Nanobody swaps against a DUF6538 domain-containing protein from Paracoccaceae

Target sequence, possibly one domain of the protein: MKPILRGTTYHLRKRVPQRYRPVEPRDTVWISLHTDSEKVAKAKAPAAWSELVEAWEAKLFGKEADAEQFFEAAK

Starting nanobody, numbered sequentially rather than by an antibody scheme: QVQLQESGGGLVQAGSSLRLACAATGSTSNIKFMGWYRQAPGKQRGMVAIINDGGTARYADSVKGRFTISRDNAKNTVYLQMNSLKPEDTATYYCHALDVNADGDDGGVYEYWGQGTQVTVSS

Predicted structure:
Amino acid sequence: MKPILRGTTYHLRKRVPQRYRPVEPRDTVWISLHTDSEKVAKAKAPAAWSELVEAWEAKLFGKEADAEQFFEAAK
Amino acid sequence: QVQLQESGGGLVQAGSSLRLACAATGSTSNIKFMGWYRQAPGKQRGMVAIINDGGTARYADSVKGRFTISRDNAKNTVYLQMNSLKPEDTATYYCHALDVNADGDDGGVYEYWGQGTQVTVSS
């Protein structure tokens, strides 16, 4: 995972996984790593990504839990 | 690559309990979530419960208070304790694992599925 300098701070640029398209309207997200050091940014990147996936998974669960009850209603 | 093997399904009477297990093998070091989905005939597959690598769980409202998900990270195994089973719980139950790979140029999110185990609850 390679951080990208955007202005004065490093960011992580990630394409949104297909799993999370129902809860994330953007095609690509930018995550600030809040540092001007590439070394620090590389160290922070795994946790930043994991936190975003946590947030997306929570949203997806809220949307799709018990969804089997709506099969005939949805179409 | 991750392989998931489910066990513990069966035919039981309403009010009974079952415990499902799902063991993950292969490249398991980046599995962040494990969980259970279910699908009854004529219905869409739905999320039942998930648990993260820290032990935080979420449940569908239809199973809260009756089902408990737990995870043994040392064995890479997830369990679903299903109490007070109802005929409405009849479904094929699928184990799901979510690999979150933070390293490499193409780091991403990868999903793995078990083959399913049948749970049938008769009245």
């Amino acid at each position: 995972m390679k951080p990208i300098l955007r202005g004065t701070t490093y960011h992580l640029r990630k394409r949104v996984p297909q799993r999370y398209r129902p809860v994330e309207p953007r095609d690509t997200v930018w995550i600030s790593l809040h540092t001007d050091s590439e070394k620090v940014a590389k160290a922070k990147a795994p946790a930043a990504w994991s936190e975003l996936v946590e947030a997306w998974e929570a949203k997806l669960f809220g949307k799709e839990a018990d969804a089997e009850q709506f099969f005939e209603a949805a179409k | 690559q991750v392989q998931l093997q489910e066990s513990g399904g069966g035919l039981v009477q309403a009010g009974s309990s079952l415990r499902l297990a799902c063991a993950a093998t292969g490249s398991t070091s980046n599995i962040k979530f494990m969980g259970w989905y279910r699908q009854a005939p004529g219905k869409q597959r739905g999320m039942v419960a998930i648990i993260n690598d820290g032990g935080t769980a979420r449940y569908a409202d239809s199973v809260k208070g009756r089902f408990t998900i737990s995870r043994d990270n040392a064995k890479n195994t997830v369990y679903l304790q299903m109490n007070s089973l109802k005929p409405e719980d009849t479904a094929t139950y699928y184990c799901h694992a979510l690999d979150v790979n933070a390293d490499g140029d193409d780091g991403g999110v990868y999903e793995y599925w078990g083959q399913g185990t049948q749970v049938t609850v008769s009245s």

Every structure and every change in binding described here is a computer prediction, not a measurement.

What happens when the starting nanobody takes the CDR3 swaps D99L and G107L? D99 has no steady partner on the target, while G107 makes a backbone hydrogen bond to target K14. Computed binding goes up, and this design becomes the parent, the base for further swaps. L107 keeps the bond and adds contact with target L12 and W49, and binder G108 and D105 gain backbone bonds to target W49 and M1, respectively. L99 finds no partner, so nonpolar packing by L107 is the likelier cause, though the swaps are not tested separately.

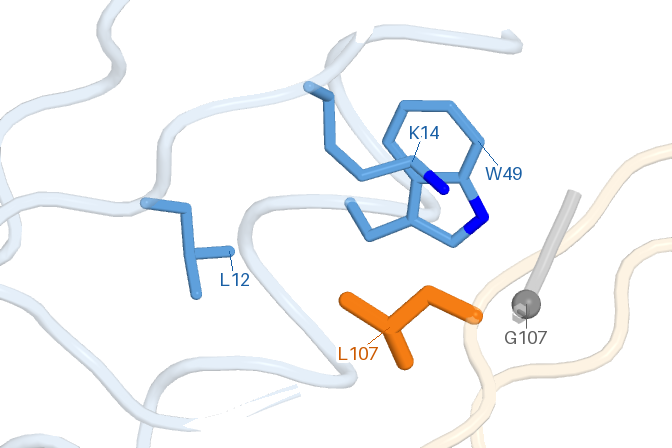
G107L is shown with the old residue in gray, the new one in orange, and target L12, K14 and W49 in blue. Throughout, dashed lines are the polar contacts of just the one model drawn; only those that persist from model to model count as bonds in the text.

How does the parent respond to K32E and D105G? In CDR1, K32 hydrogen-bonds to target S50 and forms a salt bridge with E54, while D105 lies against target M1, bonded backbone to backbone. Computed binding drops sharply, and the nanobody cannot be reliably placed. Repulsion between E32 and target E54 is a plausible reason, although a more flexible CDR3 may contribute.

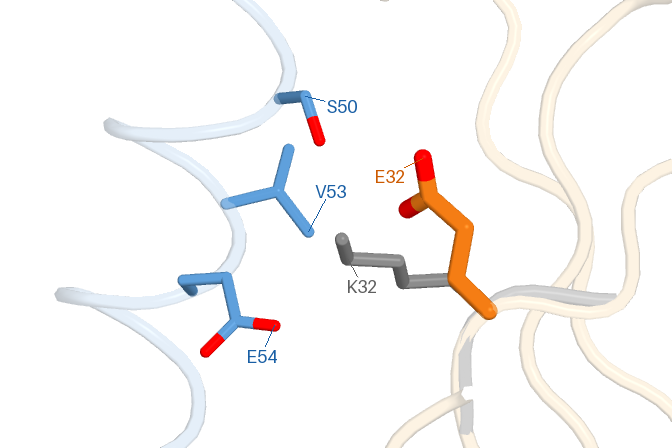
K32E is laid onto the parent's pose beside target S50, V53 and E54.

What do V100I and D105E do, given that V100 rests on target V53 and D105 bonds to target M1? Computed binding hardly moves, so the parent stays. I100 also reaches target W49 and S50, and binder G104 takes over the backbone bond to M1 as E105 nearly lets go. The wider contact brings no evident net benefit.

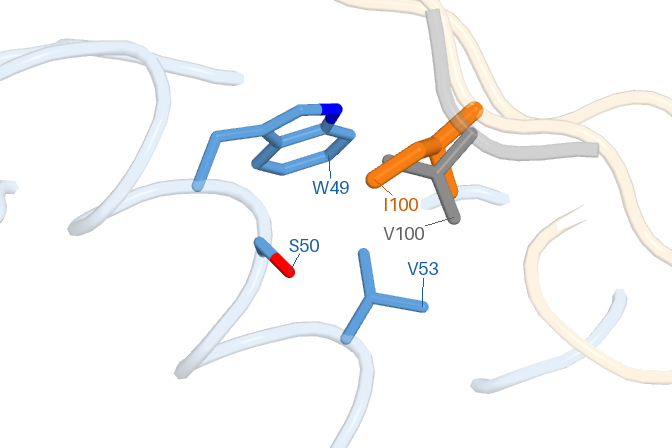
V100I appears with target W49, S50 and V53.

What about V100T with N101Y, where V100 contacts target V53 and N101 grazes target W49? Computed binding is about level, and neither swap is kept. T100 touches both W49 and V53, while Y101 still only brushes W49, so its ring seems to add little surface.

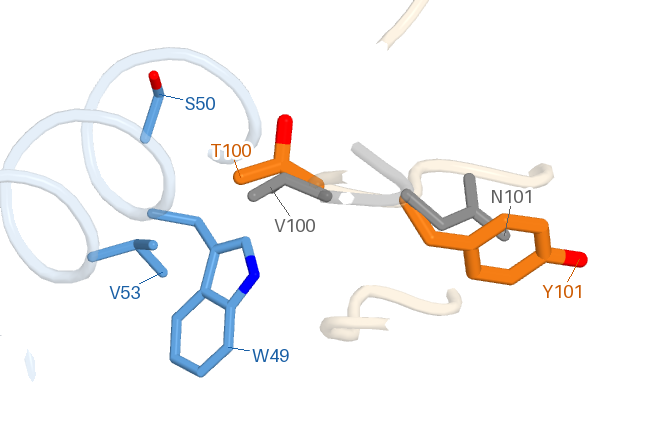
V100T and N101Y are drawn near target W49, S50 and V53.

Which way do L107G and G108D move the design? L107 lies against target L12 and W49 with a backbone bond to K14, and G108 has a backbone bond to target W49. Computed binding is essentially unchanged, and the parent remains. The leucine contacts and the bond to target M1 disappear, and D108 only skims W49. However, G107 now bonds to both K14 and W49, which may compensate.

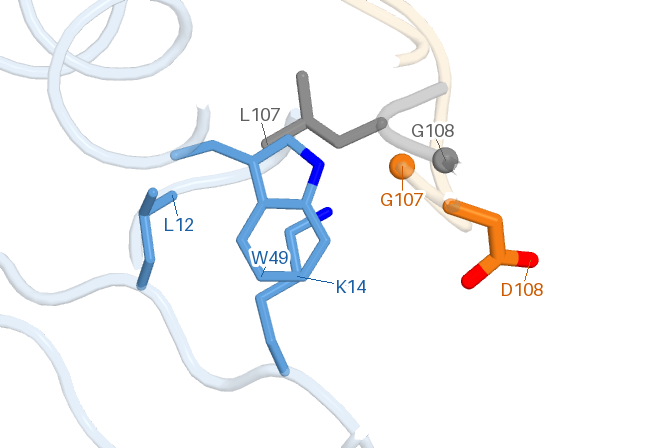
L107G and G108D are shown with target L12, K14 and W49.

What does V100T do alone, replacing the valine that sits against target V53? It sends computed binding far down. The nanobody shifts, T100 scarcely reaches V53, and binder K32 and F33 lose their salt bridge and packing with target E54, while new contacts form at target Q18. The shift probably accounts for the loss, but the contacts do not explain why threonine is tolerated alongside N101Y.

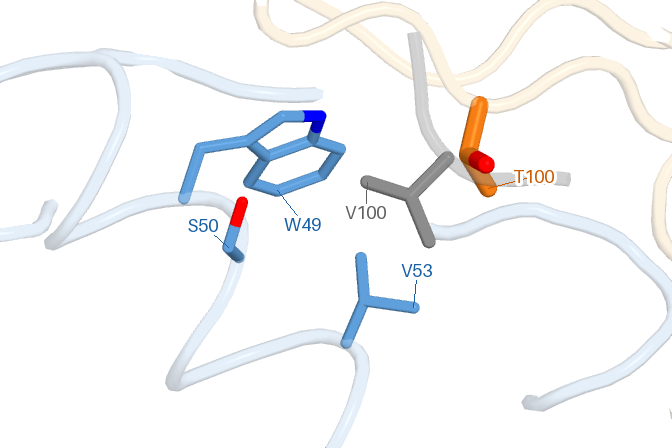
V100T is seen beside target W49, S50 and V53.

How do N52Y and D105K fare? N52, in CDR2, hydrogen-bonds to target E54, and D105 holds the backbone of target M1. Computed binding falls steeply. In a shifted pose, Y52 bonds to target E57 instead, binder F33 leaves E54, and K105 retains only slight contact with M1. Tyrosine may be too long for the asparagine's role, though either swap could be responsible.

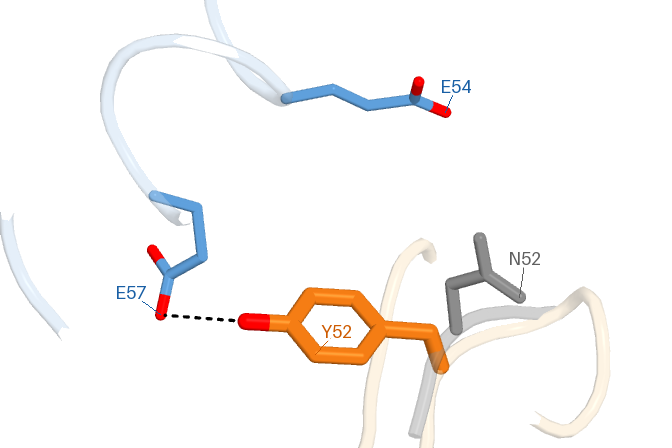
N52Y is shown with target E54 and E57.

What follows from F33Y and L107G? F33, in CDR1, lies across target E54 and E57, and L107 engages target L12, K14 and W49. Computed binding goes down. Y33 keeps the same partners, but G107 only grazes K14 and W49, and framework contacts with target L60, D66 and E68 are lost. This time no backbone bonds make up for the missing leucine, which may explain the decline, although Y33 could share the blame.

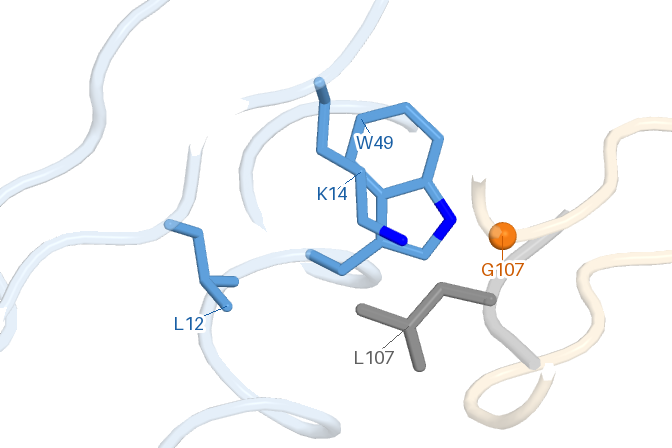
L107G appears with target L12, K14 and W49.

What is the effect of R58F and D106I? Binder R58, in CDR2, rests against target A58 and F61, while D106 just brushes target M1. Computed binding rises, making this the new parent. F58 keeps the arginine's partners, I106 has no lasting contact, and binder L98 and N101 gain contacts with target E57 and P46, respectively. An uncharged ring plausibly suits the nonpolar A58 and F61 better, but removing the charge at binder position 106 may also matter.

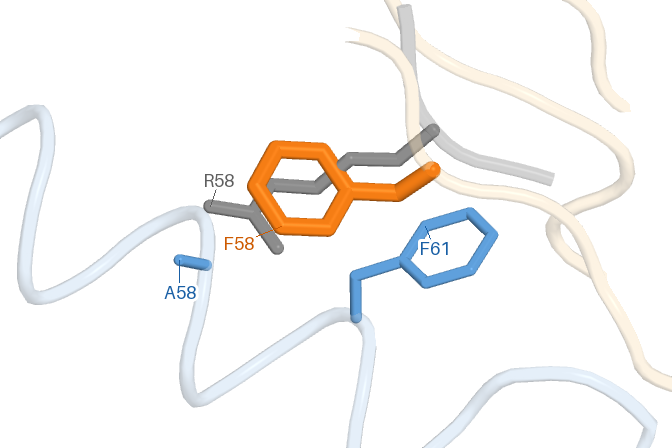
Binder swap R58F is drawn with target A58 and F61.

How does this parent take Y59R and L98R? Y59 lightly touches target F61, and L98, in CDR3, contacts target E57. Computed binding goes down a long way. R59 has no steady partner, while R98 forms salt bridges with target E57 and E64 but sits near the positive R19. The pose moves, breaking the bonds from binder Y37 to R19 and from binder N52 to target E54. The new charge pairs apparently cannot repay that disruption.

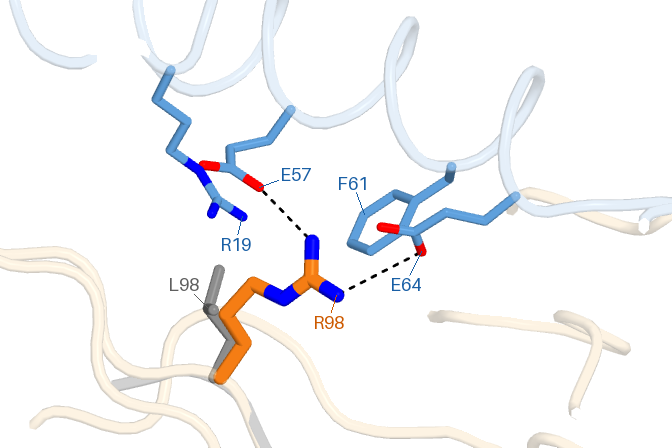
L98R is shown among target R19, E57, F61 and E64, with the parent laid onto the new pose.

What does V100T do now that the parent carries F58 and I106, and V100 touches target S50 and V53? Computed binding goes up, and the swap is carried forward. T100 keeps both contacts and adds a backbone hydrogen bond to target W49. Binder K32 regains its bond to S50, and L98 moves from target E57 to R19. Since the same swap was costly in the previous parent, its value seems to depend on how the surrounding loops sit.

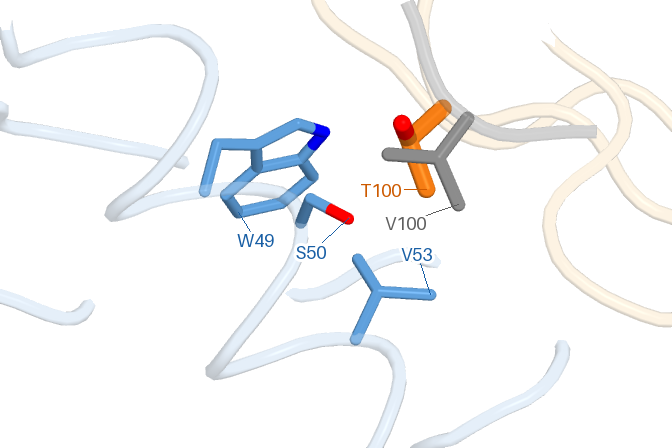
V100T is drawn next to target W49, S50 and V53.

What comes of L98Y and T100K, with L98 against target R19 and T100 engaging target W49, S50 and V53? The result is a large fall in computed binding. No dependable pose emerges, so the new contacts are unknown, but one or both larger side chains may crowd the interface.

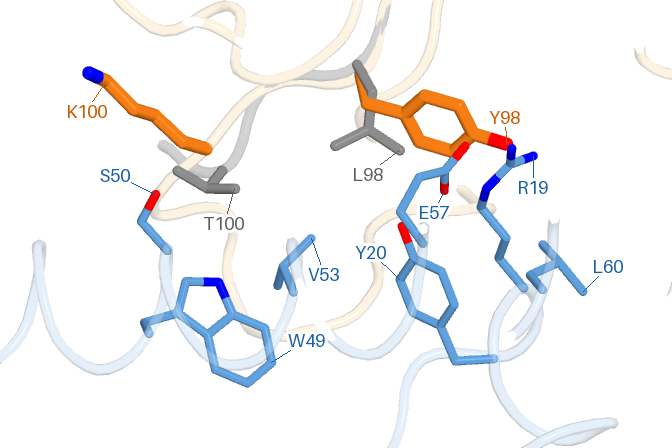
L98Y and T100K are laid onto the parent's pose near target R19, W49, S50, V53 and E57.

Where do F33A and D105Y lead, when F33 covers target E54 and E57 and D105 now only skims target M1? Computed binding is much lower, and the placement becomes uncertain. Losing the ring that lies along the target helix seems the likelier cause, though the added tyrosine cannot be excluded.

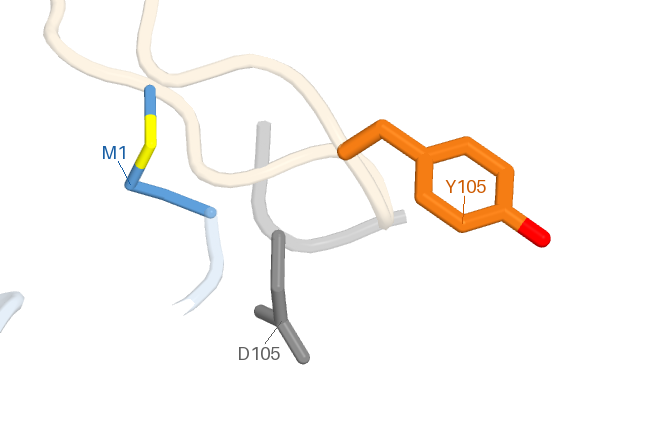
D105Y is laid onto the parent's pose beside target M1.

What happens with F58R and L107G? Binder F58 contacts target A58 and F61, and L107 now nestles among target M1, A45, P46 and W49, with its backbone bonded to K14. Computed binding declines. R58 has the same partners and G107 keeps the bond, but the leucine's packing is gone, as is the bond from binder T100 to W49. This suggests that at least one of the two nonpolar side chains is useful.

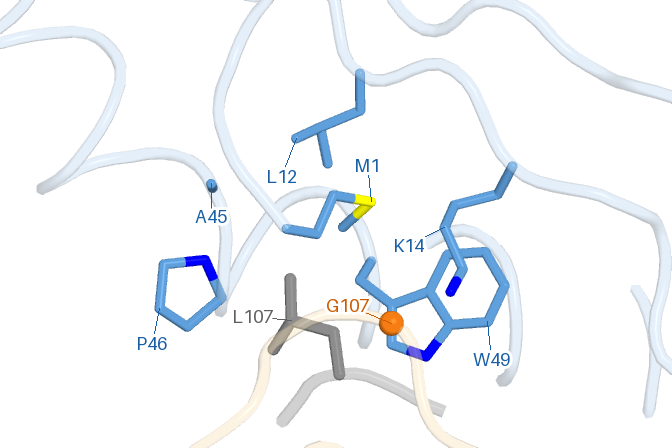
L107G appears with target M1, K14, A45, P46 and W49.

How do L98F and L107F compare with the parent, whose L98 meets target R19 and whose L107 covers the patch around target W49? Computed binding drops heavily, with no trustworthy pose. A rigid ring may fit less well than leucine at either site, even though both residues are nonpolar.

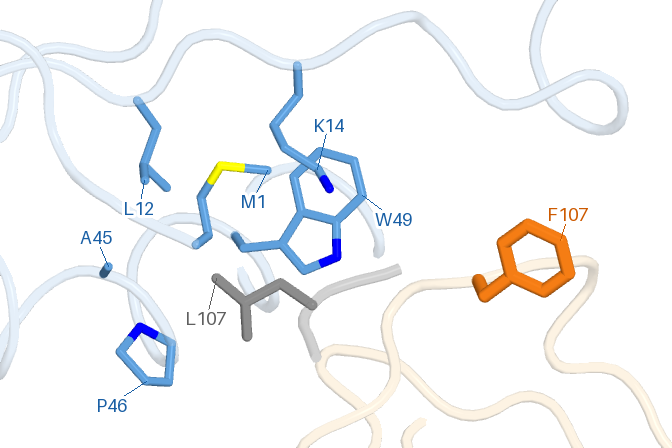
L107F is laid onto the parent's pose among target M1, A45, P46 and W49.

What do F33I and L107V bring? F33 lies on target E54 and E57, and L107 on target M1, A45, P46 and W49. Down goes computed binding, by a wide margin, and the complex cannot be modelled with confidence. Both replacements are smaller and branch close to the backbone, so they may fail to cover the same surfaces.

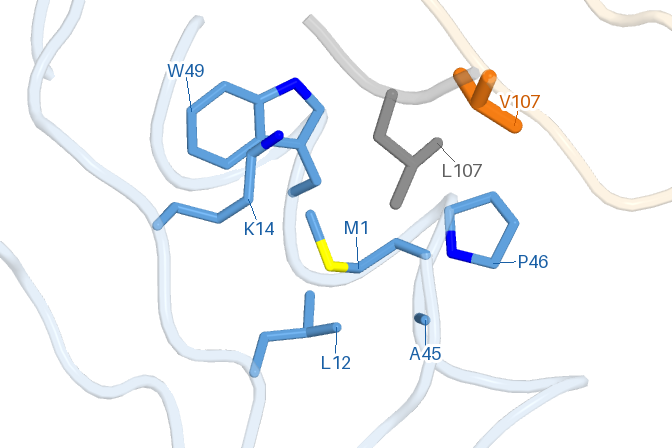
L107V is laid onto the parent's pose near target M1, A45, P46 and W49.

What results from T100F and L107Y, where both old residues engage target W49 and its neighbors? Computed binding goes far down. F100 touches target W49 and S50, and Y107 touches target M1, L12, K14, A45 and W49. Yet binder positions 100 and 108 lose their backbone bonds to W49, N52 loses its bond to target E54, and binder D53 comes close to that like-charged residue. The added bulk probably displaces useful polar contacts.

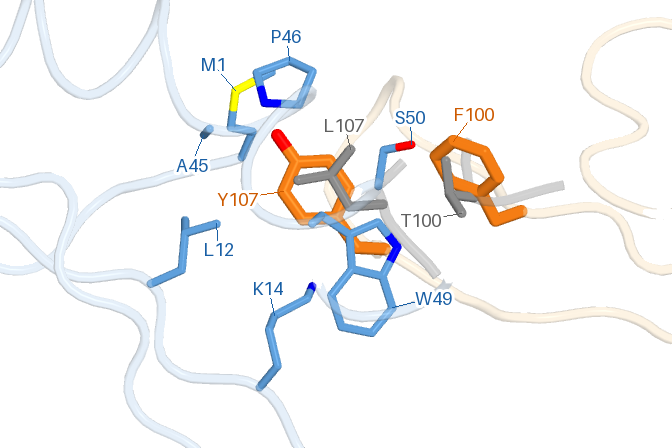
L107Y and T100F are shown with target M1, L12, K14, A45, W49 and S50.

How does the design fare with F58V and G108L? Binder F58 sits against target A58 and F61, and G108 makes a backbone bond to target W49. Computed binding sinks a long way, leaving no reliable pose to inspect. Valine may be too short to cover F61, or the loop may need glycine's flexibility, though aspartate was tolerated at 108 when 107 was glycine.

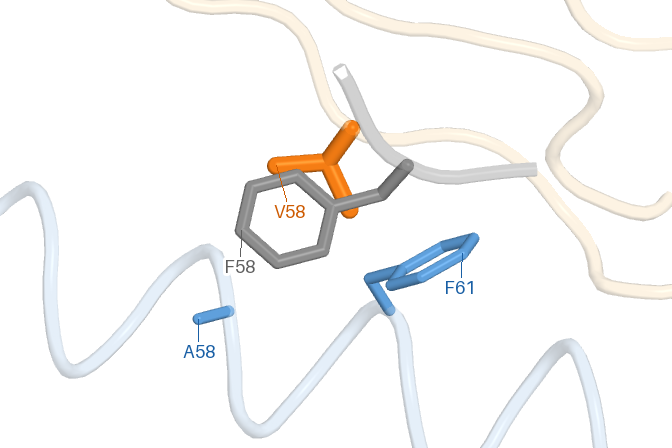
Binder swap F58V is drawn beside target A58 and F61.

The best design overall carries R58F, D99L, V100T, D106I and G107L, and its computed binding is far above that of the start.

Its sequence: QVQLQESGGGLVQAGSSLRLACAATGSTSNIKFMGWYRQAPGKQRGMVAIINDGGTAFYADSVKGRFTISRDNAKNTVYLQMNSLKPEDTATYYCHALLTNADGDILGVYEYWGQGTQVTVSS

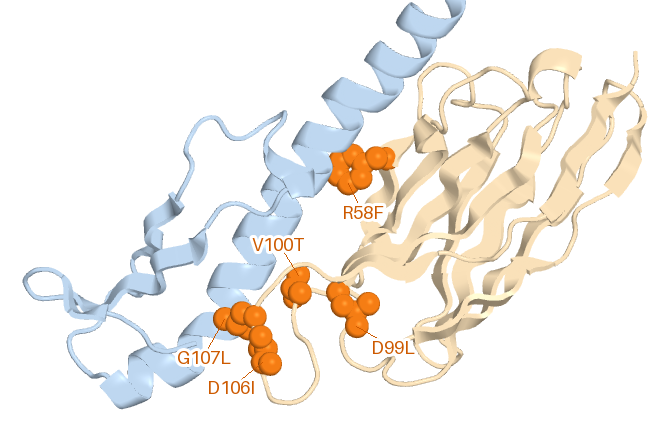
The whole final complex is shown with the target in pale blue, the binder in pale orange, and side chains that differ from the start as orange spheres.

The predictions favor a binder that follows the target helix from W49 to F61. Around target E54, they favor K32 for a salt bridge, N52 for a hydrogen bond and F33 for aromatic packing. Target F61 is covered by nonpolar binder residues M47, I50 and F58, while target R19 takes a hydrogen bond from Y37, a salt bridge from E111 and packing from L98. In CDR3, the preferred arrangement has leucine at 107 against the target's W49 patch, backbone bonds to target K14 and W49, and V109 against target P17, Y20 and V53. Binder position 100 suits a compact branched residue, with threonine helping only once F58 and I106 are present.

The predictions disfavor designs with a negative charge at binder position 32, a smaller nonaromatic residue at 33, tyrosine at 52, a long positive side chain at 98 or 100, or a ring at 98, 100 or 107. These cautions come from paired swaps, so they are firmer for the combinations than for any single residue.